Designing an antibody Fv against a response regulator receiver protein

The target is a response regulator receiver protein from the Microgenomates group: MKKILIIEDDFYIRSLYRQSFLNANYEVDEAADGDEALNLFKTRNYDIILLDIMLPRVNGLDVLRIIRSIASPKSKTSVFVMTNLGSGNETNEAMKIGANKCILKANYEPHQLVKEVDDYLLSKNTANASSQTTVPQSSS

The starting binder has heavy (H:) and light (L:) chains, each numbered sequentially: VH: DVQLKQSGPGLVQPSQSLSITCTVSGFGFSSFSYHWVRQSPGKGLEWLGVIIPFGVGFYNAAFISRLTISKDNSKSQVFFKMNSLQANDTGIYYCGRALSSGIIGYWGQGTSVTVSS VL: DIQMTQTTSSLSASLGDRVTISCRASQDVSYRLNWYQQKPDGTVKLLIYYASRLYSGVPSRFSGSGSGTDYSLTISNLEQEDIATYFCQQYYGKIPTFGGGTKLEIK

Co-folded model of the target and the binder:
């Protein structure tokens, strides 16, 4: 079962994302701010993190910097940065810090976001399998 | 710049419906949540509900049975419809655009509504 | 529902004064507290969000502070255009709620 951390301050948007990923058989944790998110991240492992750039106390990019700075394999956890407006400056900065993708929320309804995450995780697993020793199945 | 302009009737008969249209200028309409808040002499400011970017409405429990919030992204319009108005529904009704979460960064000019008895 | 209380409903001050408007929540709202200004003509504007963050275009004489259940709006160097009613609002709970307002008048 895939595990996701959703970091979103808006109660209703966070609730809708939560339900959509539960319906897709994810184990879901939620955080409404950066401190809550980092506490969960410290004690748990996730396949992917959805991180809103517009967190009220801290910039979401500061949360990403902290995730990427820890001395642990967890620093490589996949992170999608979520934004309302898609500012080129913030998008470029997110990718520099180490976001795996930037998502403009207006372009993705919750089911489309689930598909985007599913496709990403599938392609990551295929790339990992290709970079390891691949032993063909005995078929054909 | 973002501006919210409200239209709708000012005088409503008891038990009738109230409809207000909030027309939003500026860019980004579909990406934001829109809130409705009213102000009445007896209760001050009350949050009524929100419509989030995906077109889903969430409502104050006190109004859920008679309130519908909807939108049309192609017209950049948010619609407020409340049924079965009574005298205590008299007040000023505002639409607002959230910056994020429940932070209402832009407010309409308000629609004054009087429910005559 | 989280109740928001502004115990001072009306306040008079002189131009140039420093005024502080208080807001108390019935439970910890974890900085999810906004301040709005309503002018006499009914126009409403956001001043402060997340307890202390100044909204774009708002004069720096406005500031917000507080934590937990107790929050304040401070207006330094009061000006004529600051005649308004000031509302706090929490968005921590499922239902956002507002304080009763504090009407500011200039002597």
């Amino acid at each position: 079962m895939k595990k996701i951390l959703i970091i979103e301050d808006d109660f209703y948007i966070r609730s809708l994302y939560r339900q959509s990923f539960l319906n897709a058989n994810y184990e879901v944790d939620e955080a409404a701010d950066g401190d809550e998110a980092l506490n969960l991240f410290k004690t748990r492992n996730y396949d992917i993190i959805l991180l809103d750039i517009m967190l009220p106390r801290v910039n979401g990019l500061d949360v990403l910097r902290i995730i990427r700075s820890i001395a642990s394999p967890k620093s490589k956890t996949s992170v999608f940065v979520m934004t309302n407006l898609g500012s080129g400056n913030e998008t470029n900065e997110a990718m520099k810090i180490g976001a795996n993708k930037c998502i403009l929320k207006a372009n993705y309804e919750p089911h489309q976001l689930v598909k985007e995450v599913d496709d990403y995780l599938l392609s990551k697993n295929t790339a990992n399998a290709s970079s390891q020793t691949t032993v063909p199945q005995s078929s054909s | 710049d973002v501006q919210l302009k409200q239209s709708g009737p000012g005088l409503v008969q008891p038990s009738q419906s109230l409809s207000i249209t909030c027309t939003v200028s500026g860019f980004g309409f579909s990406s934001f949540s829109y809130h409705w808040v009213r102000q009445s002499p007896g209760k001050g400011l009350e949050w009524l509900g929100v419509i989030i970017p995906f077109g889903v409405g969430f409502y104050n429990a006190a109004f859920i049975s008679r309130l519908t919030i909807s939108k049309d992204n192609s017209k950049s319009q948010v619609f407020f419809k409340m049924n079965s108005l009574q005298a205590n529904d008299t007040g000023i009704y505002y639409c607002g655009r959230a910056l994020s979460s429940g932070i209402i960064g832009y407010w309409g000019q308000g629609t004054s509504v009087t429910v005559s008895s | 529902d989280i109740q928001m209380t502004q115990t001072t409903s009306s306040l008079s001050a002189s131009l140039g004064d420093r005024v502080t408007i208080s807001c108390r929540a019935s439970q910890d709202v974890s900085y999810r507290l906004n301040w709005y200004q309503q002018k006499p003509d009914g126009t409403v504007k956001l001043l402060i969000y997340y307890a202390s963050r100044l909204y774009s275009g708002v004069p720096s004489r406005f500031s917000g502070s507080g934590s937990g259940t107790d929050y304040s709006l401070t207006i330094s160097n009061l000006e004529q255009e600051d005649i308004a009613t000031y509302f706090c609002q929490q968005y921590y709970g499922k239902i956002p709620t507002f304080g009763g307002g504090t009407k500011l008048e200039i002597k």

All structures and binding effects here are computed, not measured.

1. The first step combines H:Ser30Asp, L:Arg32Thr and L:Tyr91Lys. In the starting design, our first parent, L:Arg32 in CDR-L1 forms salt bridges with target Asp9 and Asp33 and a hydrogen bond to the target Ala32 backbone. H:Ser30 grazes target Ala106, and L:Tyr91 grazes target Asp9 and Pro56. The predicted consequence is weakened binding, so the parent stays. L:Thr32 only rests against target Pro56, and the other new residues remain marginal. The lost salt bridges are the likeliest cause, though no replacement is isolated.

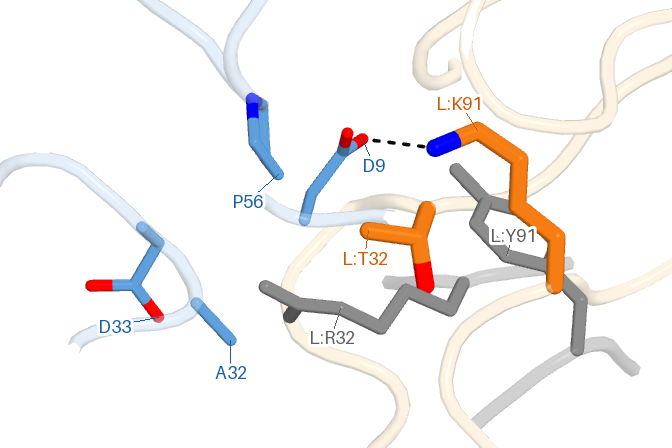
L:Arg32Thr and L:Tyr91Lys, with old side chains gray and new ones orange, beside target Asp9, Ala32, Asp33 and Pro56 in blue. These views use one predicted model apiece and draw its polar contacts as dashes; the description keeps to bonds found in a majority of the models.

2. Next come H:Ser101His in CDR-H3 and L:Arg53Trp in CDR-L2. The serine lies against target Asp9 and Asp10, and the arginine hydrogen-bonds to the target Arg57 backbone. Compared with the parent, the pair produces far looser predicted binding and is dropped. H:His101 adds a hydrogen bond to the target Asp10 backbone, while L:Trp53 exchanges the arginine's bond for packing. These contacts do not explain so large a loss. Possibly a histidine ring is costly to bury beside the aspartates.

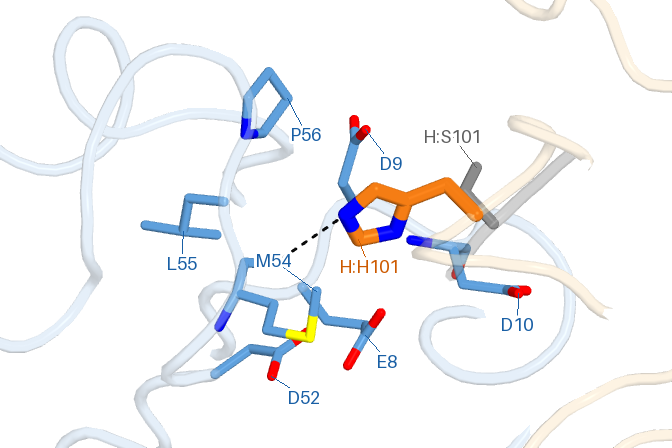
H:Ser101His among target residues including Asp9, Asp10, Asp52 and Met54.

3. L:Arg53Trp now accompanies L:Tyr50Ile and L:Tyr91His. In the parent, L:Arg53 bonds to the target Arg57 backbone, L:Tyr50 covers target Pro56 and Arg57, and L:Tyr91 makes only glancing contact. After these replacements, the binder is expected to bind as before, and the parent stays. L:Ile50 keeps the tyrosine's partners, L:Trp53 meets target Arg57, and H:Ser101 gains a hydrogen bond to target Asp9. Since the tryptophan is tolerated here, suspicion for step 2 falls on H:His101.

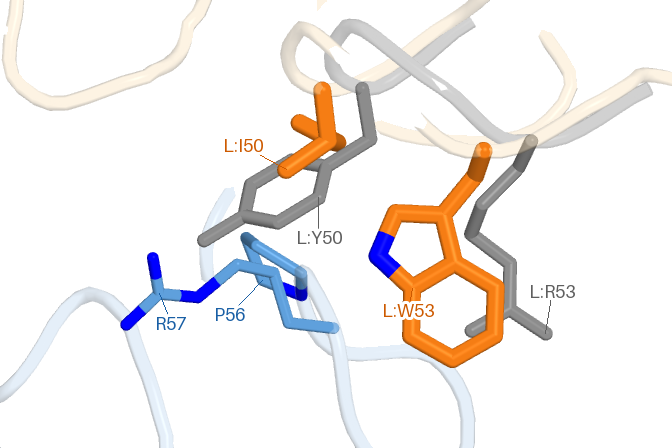
L:Tyr50Ile and L:Arg53Trp beside target Pro56 and Arg57.

4. H:Phe54Trp changes a CDR-H2 ring that sits against target Leu16, Tyr17, Glu109 and Pro110. Its predicted effect on binding is favorable, and this variant becomes the parent. The tryptophan keeps those partners, reaches target Ile13 and Tyr108, and hydrogen-bonds to the backbone at target Lys105 and Tyr108. A lone replacement can take the credit. Indole probably suits this largely nonpolar site because it offers both a broader surface and an NH donor that phenylalanine lacks.

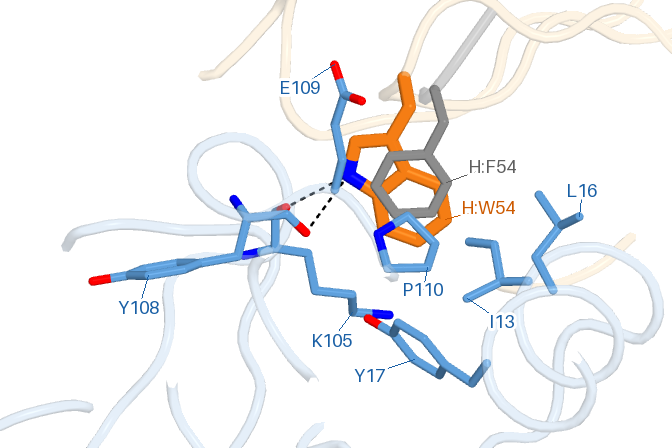
H:Phe54Trp with target Ile13, Leu16, Tyr17, Lys105, Tyr108, Glu109 and Pro110.

5. This step joins H:Pro53Leu, H:Ser101Ala and L:Lys94Pro. H:Pro53 grazes target Ile13, H:Ser101 meets target Asp9 and Asp10, and L:Lys94 touches target Phe11 while its backbone bonds to target Tyr12. In this variant the modelled interaction is strengthened, and all three are carried forward. H:Leu53 now fits against target Ile13, Lys105 and Ala106, whereas H:Ala101 and L:Pro94 keep the earlier contacts. The leucine's added packing is a plausible reason, but the contributions cannot be separated.

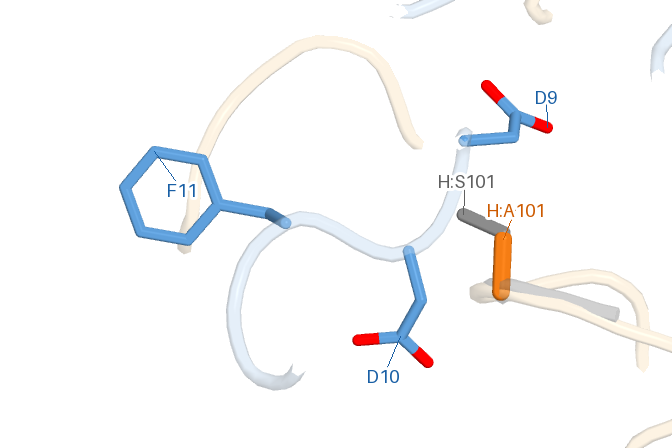
H:Ser101Ala beside target Asp9, Asp10 and Phe11.

6. Consider H:Leu99Tyr, L:Tyr31Thr and L:Tyr50Phe. H:Leu99 skims target Met54 and Asn84, L:Tyr31 has no lasting partner, and L:Tyr50 covers target Pro56 and Arg57. The predicted consequence is preserved binding, and the parent stays. H:Tyr99 meets target Met54, L:Thr31 hydrogen-bonds to target Arg57, and L:Phe50 lies along target Met54 through Pro56. Meanwhile H:Phe32 loses target Asn84, and L:Arg32 comes near the like-charged target Arg57, so gains and costs may cancel.

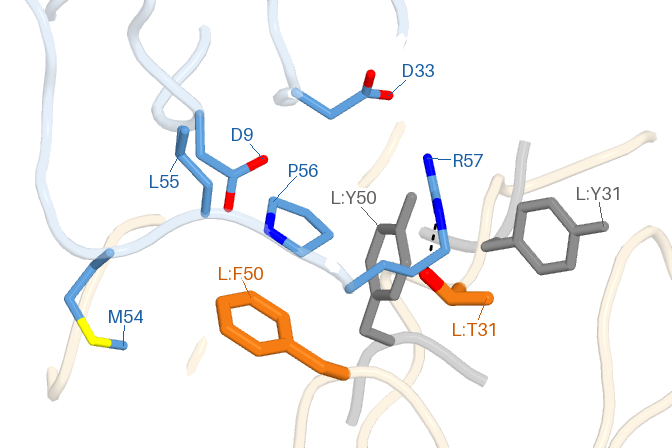
L:Tyr50Phe and L:Tyr31Thr near target Asp9, Asp33 and Met54 through Arg57.

7. H:Gly28Leu is paired with H:Phe58Leu. The CDR-H1 glycine brushes target Leu85, and the CDR-H2 phenylalanine spans target Tyr12 and Leu16. Against the parent, the pair produces looser predicted binding and is dropped. H:Leu28 reaches target Leu85, but H:Phe27 and H:Phe32 both lose that residue, and H:Phe32 also loses target Asn84. H:Leu58 keeps only target Tyr12. Either the disturbed loop or the smaller side chain at H:58 could be responsible.

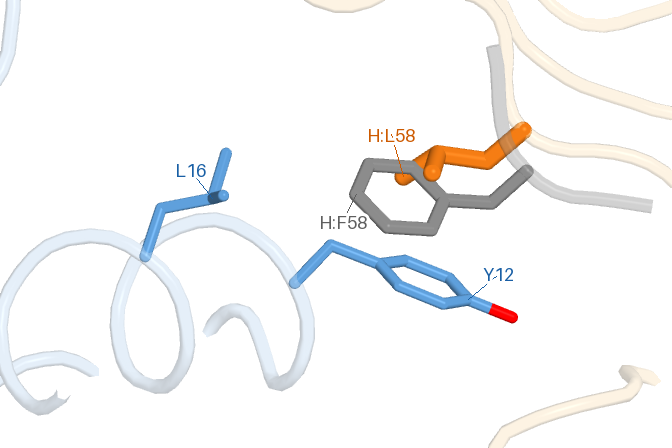
H:Phe58Leu beside target Tyr12 and Leu16.

8. L:Pro94Ala changes the CDR-L3 residue that touches target Phe11 and bonds through its backbone to target Tyr12. After this replacement, the binder is expected to bind much as before, and proline stays. Alanine retains both interactions, which suggests that neither needs the proline ring.

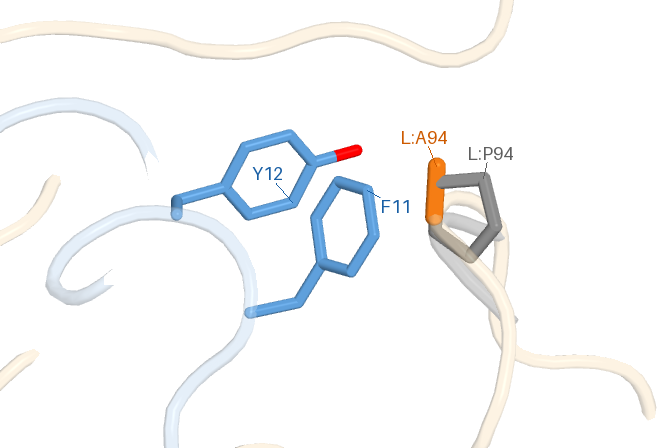
L:Pro94Ala beside target Phe11 and Tyr12.

9. Here H:Phe32Tyr accompanies L:Tyr91His. The phenylalanine contacts target Asn84 and Leu85, and in this parent L:Tyr91 hydrogen-bonds to target Asp9. The computed effect on binding is essentially null, so neither is kept. H:Tyr32 holds only target Asn84, and L:His91 loses the hydrogen bond. New packing elsewhere, including H:Leu99 and H:Ser100 against target Met54, may compensate.

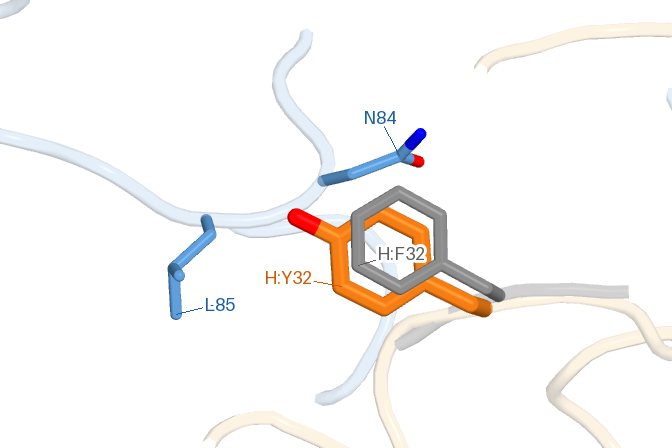
H:Phe32Tyr beside target Asn84 and Leu85.

10. Now take H:Ser33Tyr, H:Phe58Val and L:Tyr50Ile. H:Ser33 grazes target Asp10, H:Phe58 spans target Tyr12 and Leu16, and L:Tyr50 covers target Pro56 and Arg57. In this variant the modelled interaction is weakened, and the parent stays. H:Tyr33 gains a hydrogen bond to target Asp10 and contact with target Ile13. However, H:Val58 loses target Leu16, L:Ile50 loses target Arg57, and H:Phe27, H:Phe32 and H:Trp47 each give up packing. As in step 7, shrinking H:58 and disturbing CDR-H1 occur together, and either may outweigh the gains.

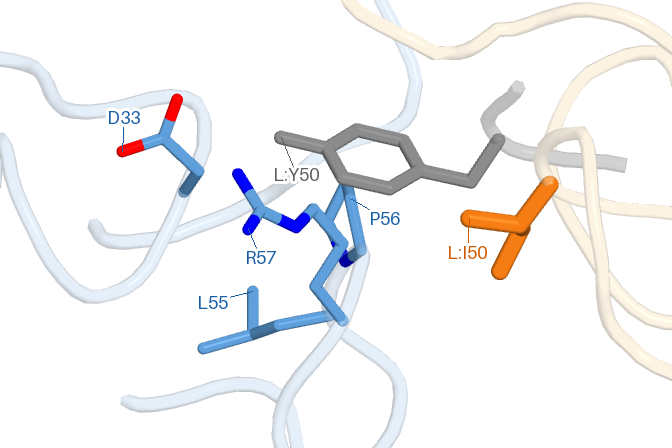
L:Tyr50Ile near target Asp33, Leu55, Pro56 and Arg57.

11. L:Pro94Ser puts a small polar residue where proline meets target Phe11 and bonds to target Tyr12. The predicted consequence is preserved binding, and proline again stays. Serine keeps these interactions and adds packing against target Tyr12. With proline, alanine and serine faring alike, the backbone probably matters more here than the side chain.

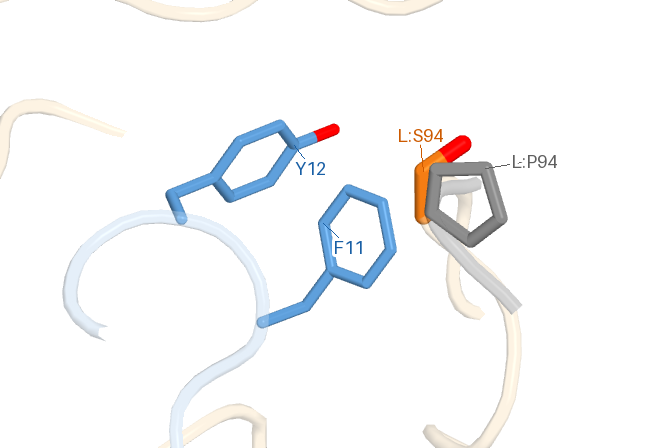
L:Pro94Ser beside target Phe11 and Tyr12.

12. H:Ile52Thr is combined with L:Tyr31Asp. The CDR-H2 isoleucine only skims target Tyr12, Ile13 and Leu16, and the CDR-L1 tyrosine has no stable partner. Compared with the parent, the pair produces tighter predicted binding and is carried forward. L:Asp31 forms a salt bridge with target Arg57, and H:Thr52 settles against target Ile13, which H:Leu53 releases. The H:Ser31 backbone also gains a bond to target Asn84. Charge pairing is an attractive explanation, since uncharged L:Thr31 came with no net gain in step 6, but H:Thr52 may contribute too.

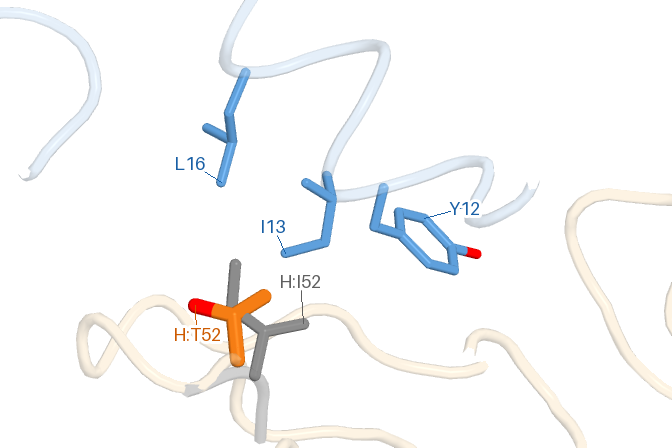
H:Ile52Thr beside target Tyr12, Ile13 and Leu16.

13. H:Phe58Tyr adds a hydroxyl to the ring spanning target Tyr12 and Leu16. Afterward the binder is expected to bind about as well, and phenylalanine stays. Tyrosine keeps both partners, whereas leucine and valine each lost target Leu16. An aromatic ring appears to supply the necessary reach.

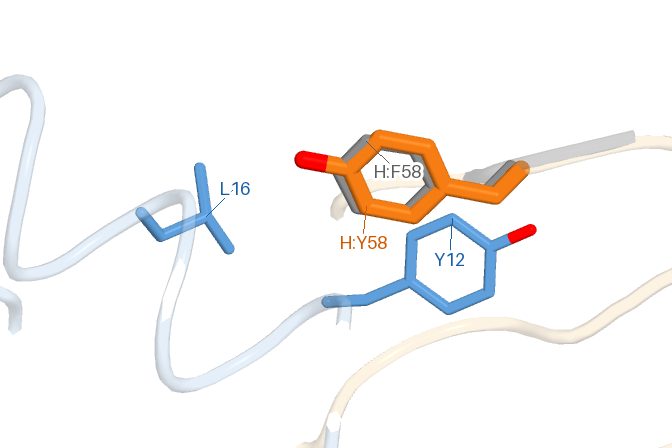
H:Phe58Tyr beside target Tyr12 and Leu16.

14. L:Arg32Glu comes with L:Tyr50Phe. The arginine pairs with target Asp9 and Asp33, although it also lies near target Arg57, and the tyrosine runs along target Met54 through Pro56. The predicted effect on binding is unfavorable, so the parent stays. L:Glu32 makes no lasting contact, while L:Phe50 meets target Pro56 and Arg57. Because L:Phe50 is tolerated in step 6, the charge reversal is the likelier cause: it removes the salt bridges and brings an acid toward an acidic patch.

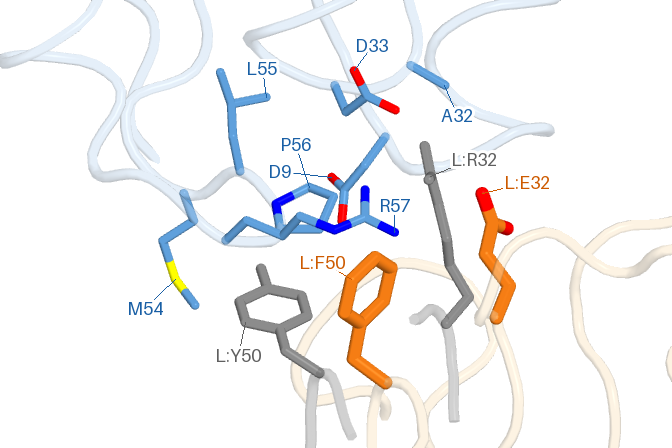
L:Arg32Glu and L:Tyr50Phe near target Asp9, Ala32, Asp33 and Met54 through Arg57.

15. L:Tyr91Thr shortens a CDR-L3 side chain that touches and hydrogen-bonds to target Asp9. In this variant the modelled interaction is preserved, and the parent stays. Threonine falls out of contact, but L:Tyr50 takes up both the bond and the packing at target Asp9. A neighbor can apparently cover for the loss.

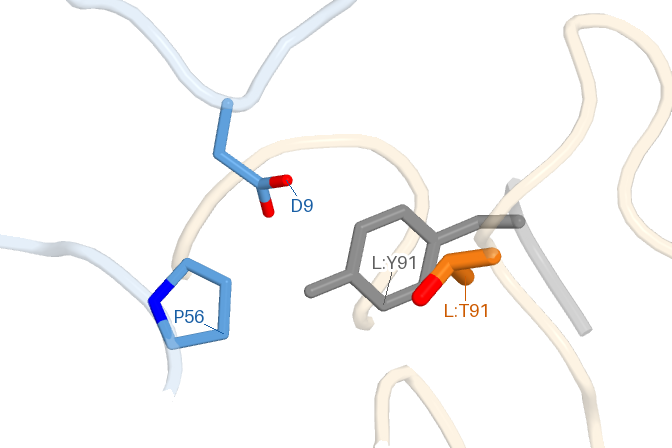
L:Tyr91Thr near target Asp9 and Pro56.

16. This step combines H:Ser31Gln, H:Ser100Arg and L:Tyr50Arg. H:Ser31 hydrogen-bonds with target Asn84, H:Ser100 touches target Met54, and L:Tyr50 follows target Met54 through Pro56. The predicted consequence is weakened binding, and none is kept. H:Gln31 retains a backbone bond to target Asn84, and H:Arg100 bonds to the target Met54 backbone. L:Arg50, however, sits close to target Arg57, which loses its salt bridge with L:Asp31. Repulsion from the added positive charge is a reasonable inference, though no replacement is isolated.

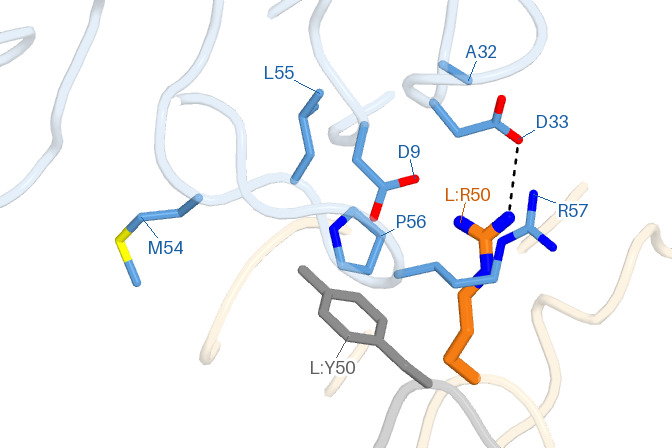
L:Tyr50Arg near target Asp9, Asp33 and Met54 through Arg57.

The best design overall comes from step 12 and is predicted to bind far better than the start. It carries H:Ile52Thr, H:Pro53Leu, H:Phe54Trp, H:Ser101Ala, L:Tyr31Asp and L:Lys94Pro.

Its sequence is: VH: DVQLKQSGPGLVQPSQSLSITCTVSGFGFSSFSYHWVRQSPGKGLEWLGVITLWGVGFYNAAFISRLTISKDNSKSQVFFKMNSLQANDTGIYYCGRALSAGIIGYWGQGTSVTVSS VL: DIQMTQTTSSLSASLGDRVTISCRASQDVSDRLNWYQQKPDGTVKLLIYYASRLYSGVPSRFSGSGSGTDYSLTISNLEQEDIATYFCQQYYGPIPTFGGGTKLEIK

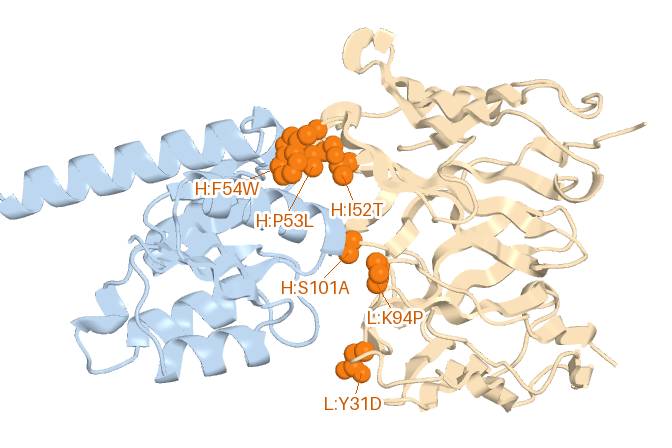
The final complex, with the target pale blue, the binder pale orange and side chains that differ from the start as orange spheres.

What does this target want from a binder? On its helical surface, the predictions favor broad aromatic side chains. The clearest case is tryptophan at H:54, which covers target Ile13, Leu16, Tyr17 and Pro110 while bonding to nearby backbone. Phenylalanine or tyrosine at H:58 spans target Tyr12 and Leu16. Threonine at H:52 and leucine at H:53 fit alongside, although each is supported only in combination. Nearby, H:Phe27 and H:Phe32 cover the target loop at Asn84 and Leu85.

On the charged loops, the predictions favor complementary charges: arginine at L:32 for target Asp9 and Asp33, and aspartate at L:31 for target Arg57. They also lean toward a small residue at H:101 and an uncharged packing residue at L:50, while L:91 and L:94 accept several side chains. The changes to avoid, all inferred from combined replacements, are removing L:Arg32, placing histidine at H:101, adding positive charge beside target Arg57, and shrinking H:58 while crowding CDR-H1.